The target is a DUF4258 domain-containing protein from Actinomycetes, with the sequence: MRIRVTRSARKYRIGNGHIIAALVSADAPIIDGDARTYVGVDDRGVALEIVVVPDDRRPGGWAVIHAMPTSYRIRSVGGEHREG

The starting binder is a nanobody (VHH), with the sequence: QVQLQESGGGLVQAGGSLRLSCAASGTTLSDNLNGWYRQAPGKEREFVATINTRGSTYYADSVKGRFTISRDNAKNTVYLQMNSLKPEDTAVYYCAVFSRSINGPDYWGQGTQVTVSS

Residues are numbered sequentially along each chain, not by an antibody scheme. The site spans the target's helix and loop from Val24 to Pro29, strand residues including Ile30, Val39, Val41, Ala47 and Glu49, and the segment from Thr70 to Ile74. At the start, the binder's CDR2 meets target Asp27, binder Leu33 and Thr50 rest against target Val41, and CDR3 reaches across the strands to target Thr70 and Arg73.

All structures and outcomes here are computed predictions, and none comes from an experiment. Each step edits the best binder so far, called the current lead, and is judged against it.

The first step, Phe98Leu/Gly104Thr in CDR3, gives a poorer predicted binder and is dropped. In the starting design, Phe98 lies against target Ala47 and the Gly104 backbone hydrogen-bonds to target Arg73. The variant cannot be placed reliably on the target, so its contacts are unknown. Losing the aromatic ring or adding a branched residue to the loop could be responsible.

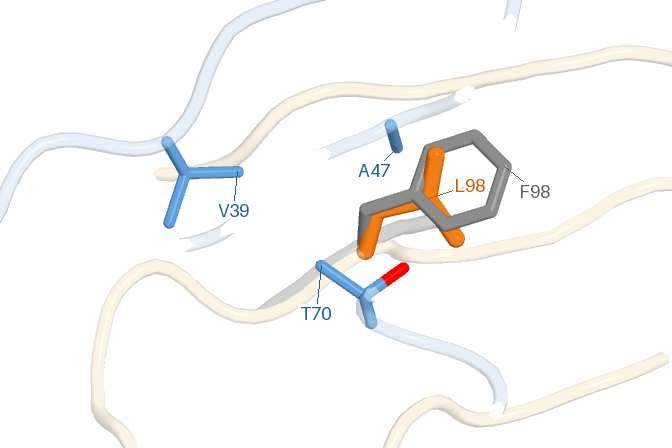
Phe98Leu beside target Val39, Ala47 and Thr70, with the old side chain in gray, the new one in orange and target residues in blue. Dashes in these pictures mark polar contacts in a single prediction; some don't hold up in repeat predictions, and the text doesn't count them.

Arg54Lys/Asn103Thr underperforms in silico, and the starting design stays. Arg54 in CDR2 forms a salt bridge and a backbone hydrogen bond with target Asp27, while the backbone of Asn103 in CDR3 bonds to target Glu49. Although lysine keeps the positive charge, the variant has no dependable modelled arrangement, and neither edit can be singled out.

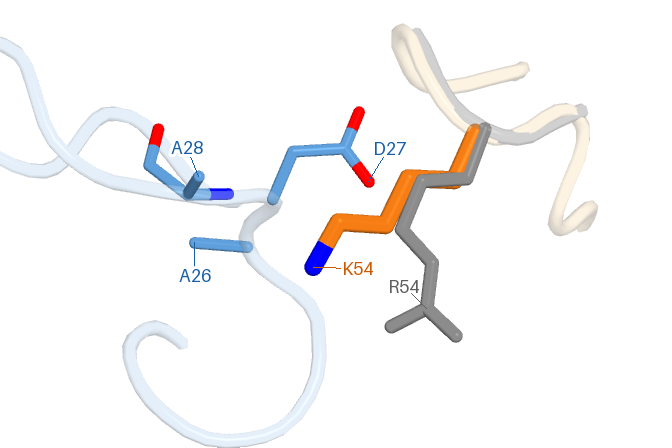
Arg54Lys near target Ala26, Asp27 and Ala28, with the variant superimposed on the earlier design's pose.

With Ile102Gly in CDR3, the design is expected to be a much stronger binder, and it becomes the current lead. The isoleucine sits against target Thr37 and Glu49, whereas the glycine makes no consistent contact, so the contacts at this position do not explain the gain. Glycine may let the loop adopt a more favorable backbone shape, or it may relieve an awkward fit between a hydrophobic side chain and a polar patch.

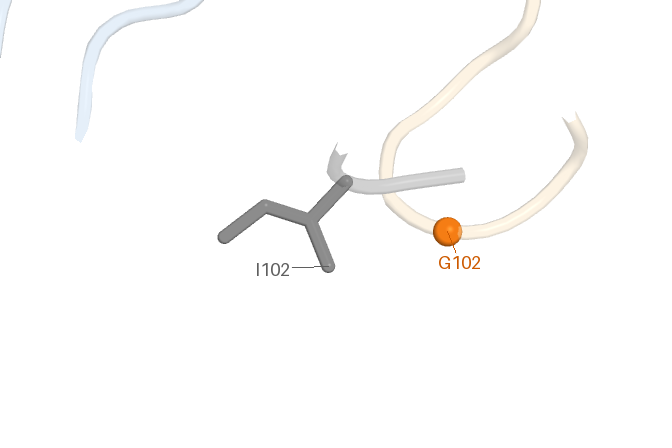
Ile102Gly, with the old binder superimposed on the new pose and no target residue near enough to be drawn.

Ser101Lys leaves predicted binding about the same and is not kept. This CDR3 serine only grazes target Glu49 and Arg73, and the lysine is similarly peripheral to target Ile30 and Arg73. The added charge finds no salt bridge, and neighboring binder Arg100 loses its contact with target Ile30.

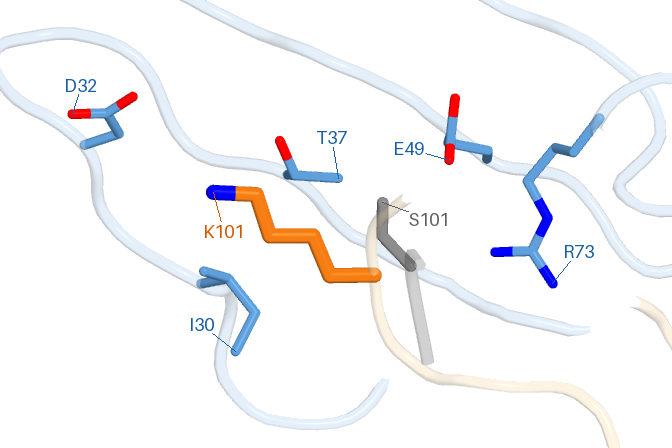
Ser101Lys with target Ile30, Asp32, Thr37, Glu49 and Arg73.

In CDR2, Thr53Lys is predicted to destabilize the complex and is discarded. Both residues lie against target Asp27 and bond to it through the backbone, but only threonine adds a side-chain hydrogen bond. Lysine forms no salt bridge in return, which suggests that a short, well-placed hydroxyl serves this aspartate better than a flexible positive charge.

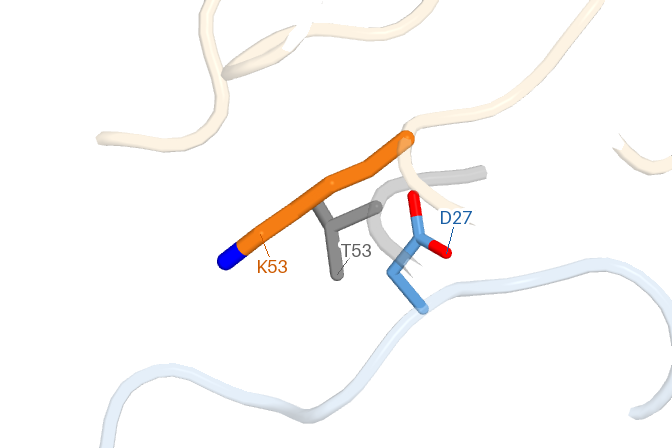
Thr53Lys next to target Asp27.

Arg100Tyr in CDR3 is expected to reduce affinity, so the arginine stays. Arg100 hydrogen-bonds to the backbone of target Ala28 and leans on target Ile30. Tyrosine preserves both interactions and also touches target Asp27, leaving no obvious lost contact to account for the result. A flexible, positively charged side chain may be a better match for the carbonyls and nearby acid of this target loop.

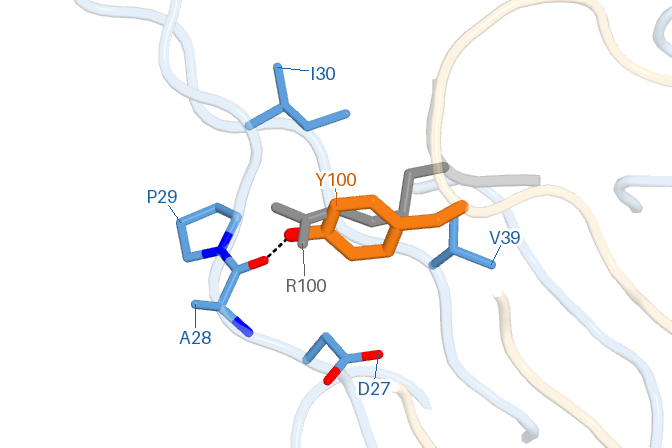
Arg100Tyr among target Asp27, Ala28, Pro29, Ile30 and Val39.

The next step, Asp106Thr, yields a far poorer predicted binder and is rejected. Near the end of CDR3, Asp106 fits against target Thr70 and hydrogen-bonds to it, bonds to the backbone of target Ser71, and forms a salt bridge with target Arg73. No trustworthy complex emerges with threonine. Because this edit is made alone, it points to the carboxylate as an anchor whose charge and hydrogen bonding a single hydroxyl probably cannot replace.

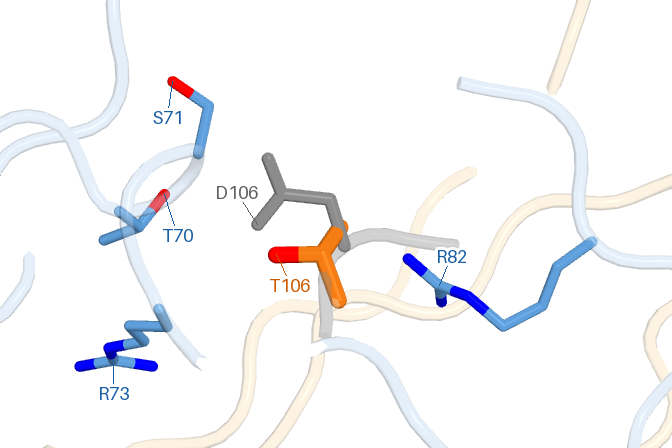
Asp106Thr with target Thr70, Ser71, Arg73 and Arg82.

Asp31Asn/Arg100Tyr underperforms the current lead in silico and is set aside. Position 31 in CDR1 makes no lasting contact as either residue. Tyr100 here bonds to the backbone of target Asp27 and rests on target Asp27 and Val39, replacing the arginine's contacts with Ala28 and Ile30. The result agrees with that of Arg100Tyr alone, and the CDR1 edit does not rescue it.

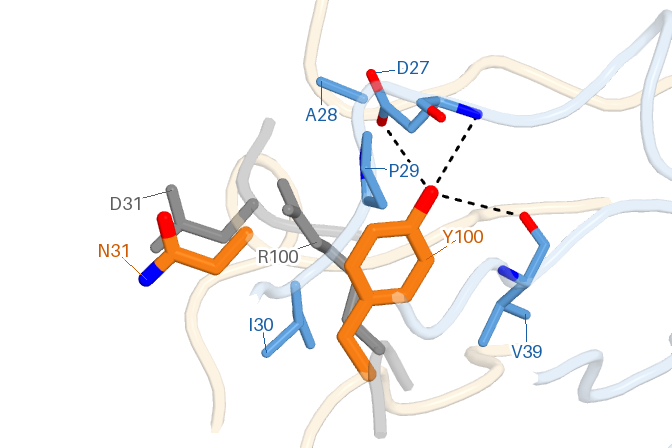
Arg100Tyr and Asp31Asn, shown with target Asp27, Ala28, Pro29, Ile30 and Val39.

Predicted affinity is essentially unchanged by Arg54Leu, which is not carried forward. In the current lead, Arg54 no longer makes the salt bridge seen at the start and merely brushes target Ala26 and Asp27. Leucine likewise only brushes Asp27, so the charge at this CDR2 position appears dispensable.

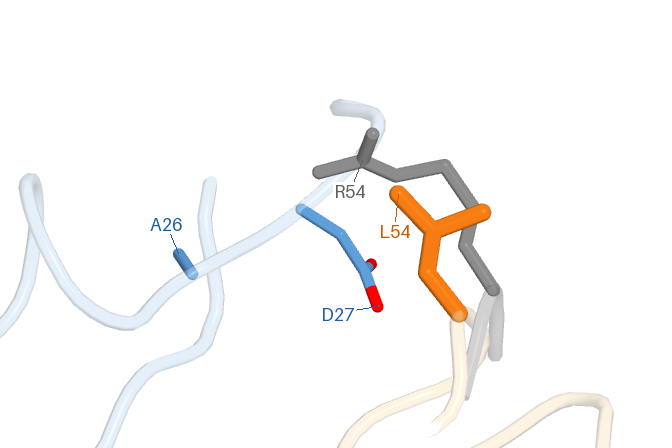
Arg54Leu beside target Ala26 and Asp27.

Thr50Leu/Tyr58Val is predicted to destabilize the complex severely and is dropped. At opposite ends of CDR2, Thr50 contacts target Val41 and Tyr58 lies against target Ser25. The variant has no reliable placement. Leucine may crowd a space that suits threonine, and valine may be too short to stand in for the ring, but the step does not separate these possibilities.

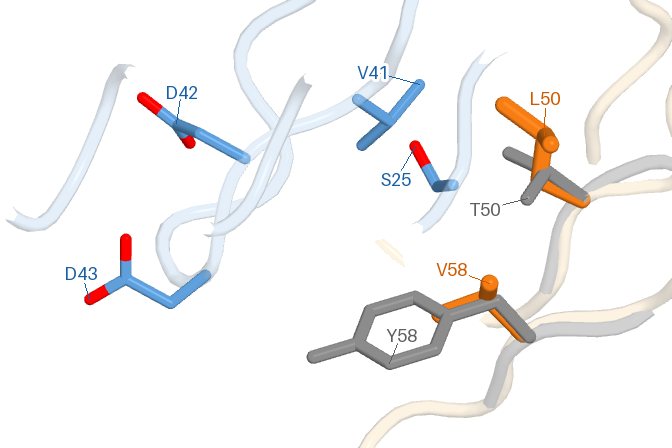
Tyr58Val and Thr50Leu with target Ser25, Val41, Asp42 and Asp43, the variant overlaid on the earlier design's pose.

Arg54Gly/Gly104Gln outperforms the current lead in silico, and both edits join Ile102Gly. Position 54 remains at the fringe of target Asp27, and Gln104 keeps the backbone hydrogen bond that glycine makes to target Arg73. Elsewhere, binder Asp106 loses its salt bridge to that arginine. These contacts do not explain the improvement, which cannot be assigned to either edit alone.

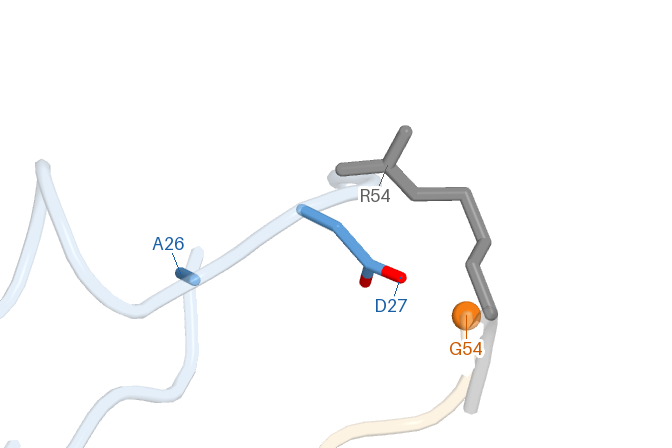
Arg54Gly beside target Ala26 and Asp27.

Gly54Ser/Ser99Asn performs on a par with the current lead in silico and is not adopted. Ser54 makes a backbone hydrogen bond to target Asp27, and Asn99 in CDR3 retains the serine's backbone bond to target Arg73. Neither bond uses the new side chain, which may be why the exchange matters little.

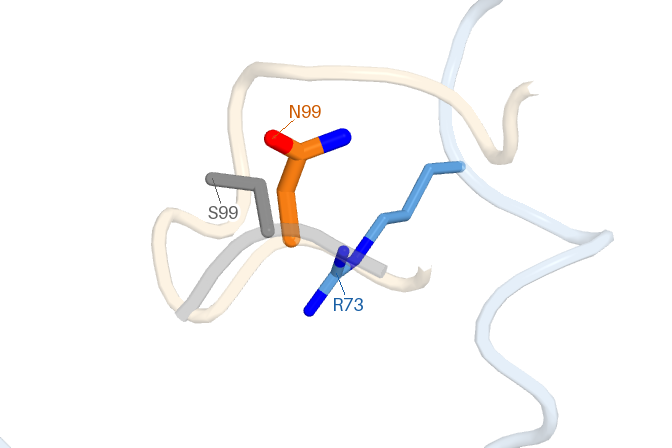
Ser99Asn next to target Arg73.

A design carrying Ser99Ile/Gly102Asp is expected to be a weaker binder, and the current lead stands. Ile99 keeps the backbone bond to target Arg73, and Asp102, like glycine, only skirts target Glu49 and Arg73. Binder Asp106 even regains its salt bridge, so the contacts offer no clear cause. A side chain at 102 may restrict the loop, consistent with the earlier benefit of removing isoleucine, and an acid could also repel Glu49. An effect of Ile99 cannot be excluded.

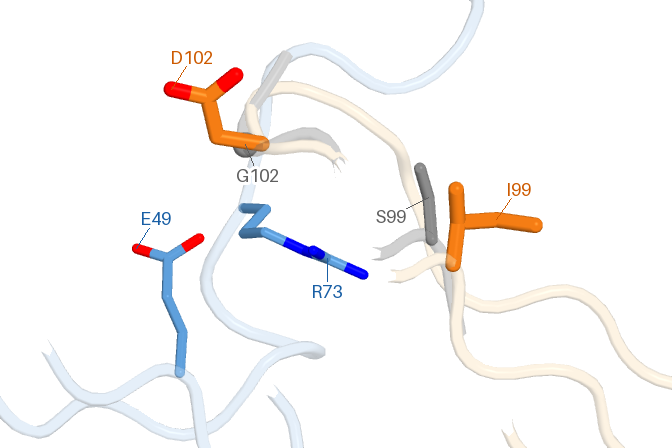
Ser99Ile and Gly102Asp with target Glu49 and Arg73.

Ser101Arg makes no appreciable difference to predicted binding and is not retained. In the current lead, Ser101 bonds to target Arg73 through its backbone, and arginine does the same. As with lysine earlier, a long basic side chain here seems to add nothing useful.

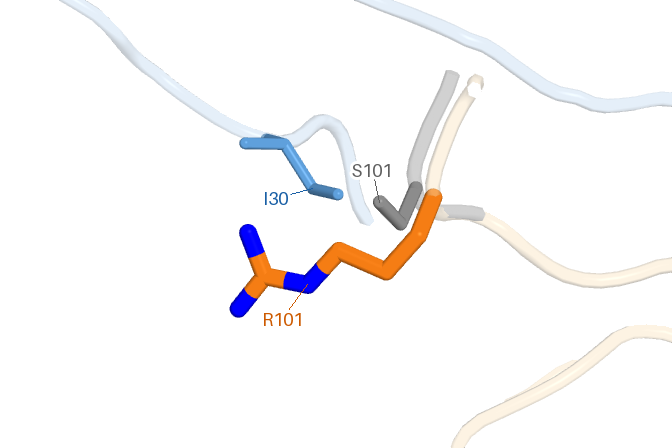
Ser101Arg near target Ile30.

In CDR1, Thr28Ile/Leu33Gln is expected to enhance affinity, and the pair enters the current lead. Position 28 has no persistent contact before or after. Leu33 lies over target Val39, Gly40 and Val41, whereas glutamine stays against the first two and adds hydrogen bonds to the backbones of target Ser25 and Val39. Its amide can satisfy main-chain polar groups that leucine can only cover.

Other parts of the interface change too: binder Tyr58 gains a bond to the backbone of target Val24, binder Phe98 reaches target Val41, and binder Asp106 recovers its salt bridge with target Arg73. The contacts make Gln33 a plausible contributor, although neither edit is tested alone.

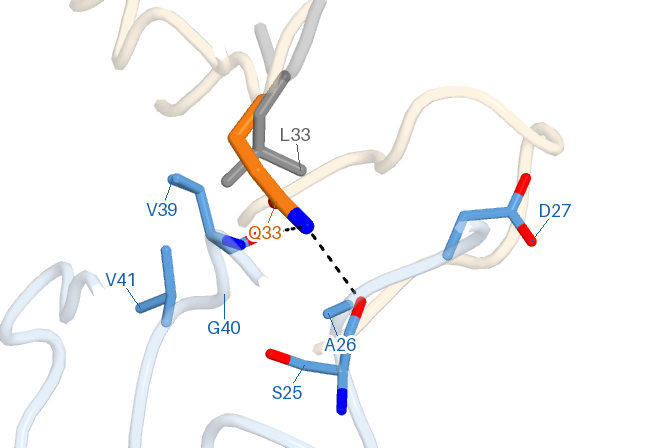
Leu33Gln among target Ser25, Ala26, Asp27, Val39, Gly40 and Val41.

Tyr58Asn/Pro105Ser produces a much poorer predicted binder and is discarded. Tyr58 bonds to the backbone of target Val24 and rests on Ser25, while the shorter asparagine scarcely reaches Ser25. In CDR3, Pro105 has only marginal contact with target Arg73, as does serine with target Arg73 and Arg75. The lost tyrosine contacts could explain the decline, but removing proline may also loosen the loop.

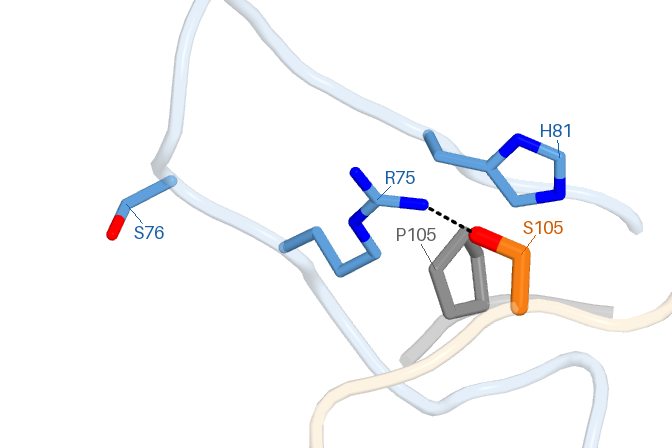
Pro105Ser with target Arg75, Ser76 and His81.

With Ser101Tyr/Tyr107Gln in CDR3, modelled binding stays about level, and the current lead is unchanged. Tyr101 settles against target Ile30 in place of the serine's backbone bond to target Arg73, and position 107 has no regular partner in either form. Binder Tyr37 loses its close fit against target Gly45, and binder Asp106 loses its salt bridge. The gain and the losses may roughly cancel.

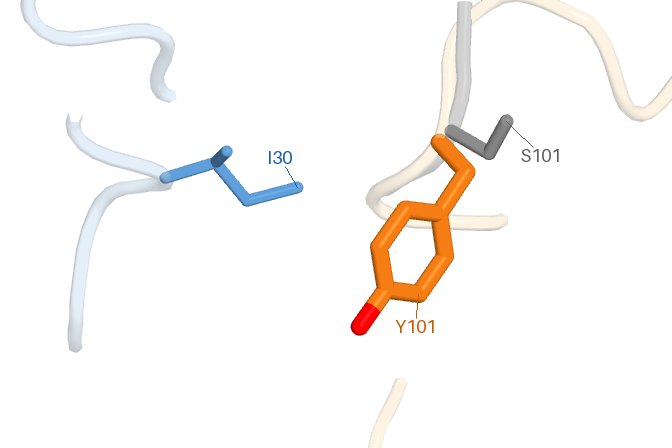
Ser101Tyr near target Ile30.

Thr50Ser/Phe98Tyr underperforms in silico by a wide margin and is rejected. Binder Thr50 and Phe98 both touch target Val41, and the phenylalanine also covers target Ala47. The variant cannot be positioned with confidence. Serine removes a methyl group and tyrosine adds a hydroxyl, so either small change could spoil the fit to this nonpolar patch.

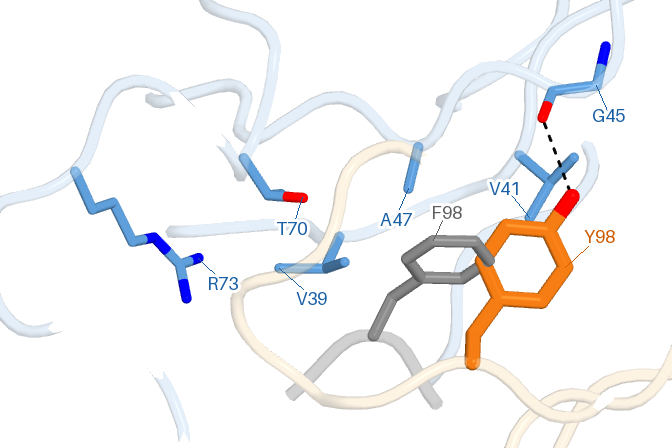
Phe98Tyr with target Val39, Val41, Gly45, Ala47, Thr70 and Arg73.

Phe98Leu/Asn103Tyr is expected to reduce affinity sharply and is not kept. In the current lead, Phe98 spans target Val41 and Ala47, while Asn103 only grazes target Ile74. There is no credible model of the variant's contacts. Every variant that replaces Phe98 fares worse, suggesting that its ring fits the patch closely, though each also carries a second edit.

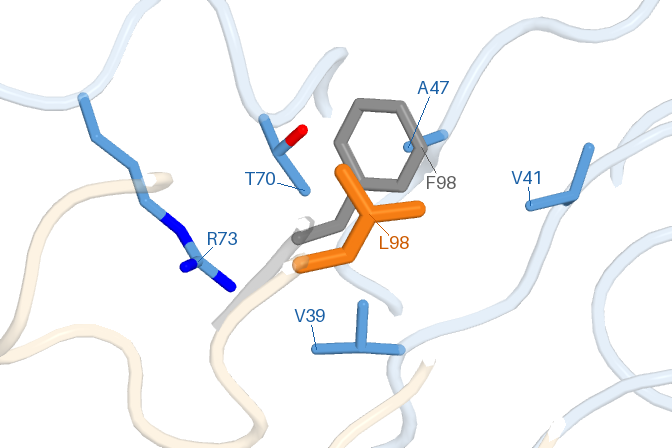
Phe98Leu with target Val39, Val41, Ala47, Thr70 and Arg73.

The best design overall carries Thr28Ile/Leu33Gln/Arg54Gly/Ile102Gly/Gly104Gln and is a far better predicted binder than the starting nanobody. Its interface is modelled with confidence, and its sequence is: QVQLQESGGGLVQAGGSLRLSCAASGTILSDNQNGWYRQAPGKEREFVATINTGGSTYYADSVKGRFTISRDNAKNTVYLQMNSLKPEDTAVYYCAVFSRSGNQPDYWGQGTQVTVSS

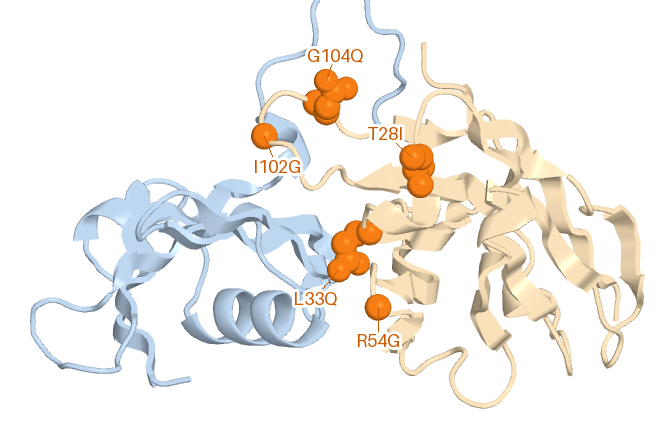
The whole final complex, with the target in pale blue, the binder in pale orange and the side chains that differ from the start as orange spheres.

For this target, the predictions favor a close nonpolar fit surrounded by hydrogen bonds, many of them to the target's backbone. Binder Thr50 and Phe98 cover the patch formed by target Val41 and Ala47, while framework Tyr37 and Phe47 meet target Gly45. Beside them, the favored design has an amide at binder position 33, introduced together with Ile28, that bonds to target Ser25 and Val39, and a tyrosine at 58 long enough to reach target Val24.

The single edits support three polar side chains on the binder: the Thr53 hydroxyl for target Asp27, Arg100 for the backbone of target Ala28 and Pro29, and above all the Asp106 carboxylate for target Thr70, Ser71 and Arg73. That target arginine is also held by the backbones of binder residues 99, 101 and 104, so the shape of CDR3 probably matters, and glycine is the preferred residue of those tried at 102. Binder positions 54 and 101 tolerate varied side chains, with no evident advantage from positive charge.

The predictions argue against lysine at binder position 53, tyrosine at 100, isoleucine at 102 and loss of the acid at 106. On the less direct evidence of paired edits, they also favor leaving binder Thr50, Tyr58 and Phe98 in place.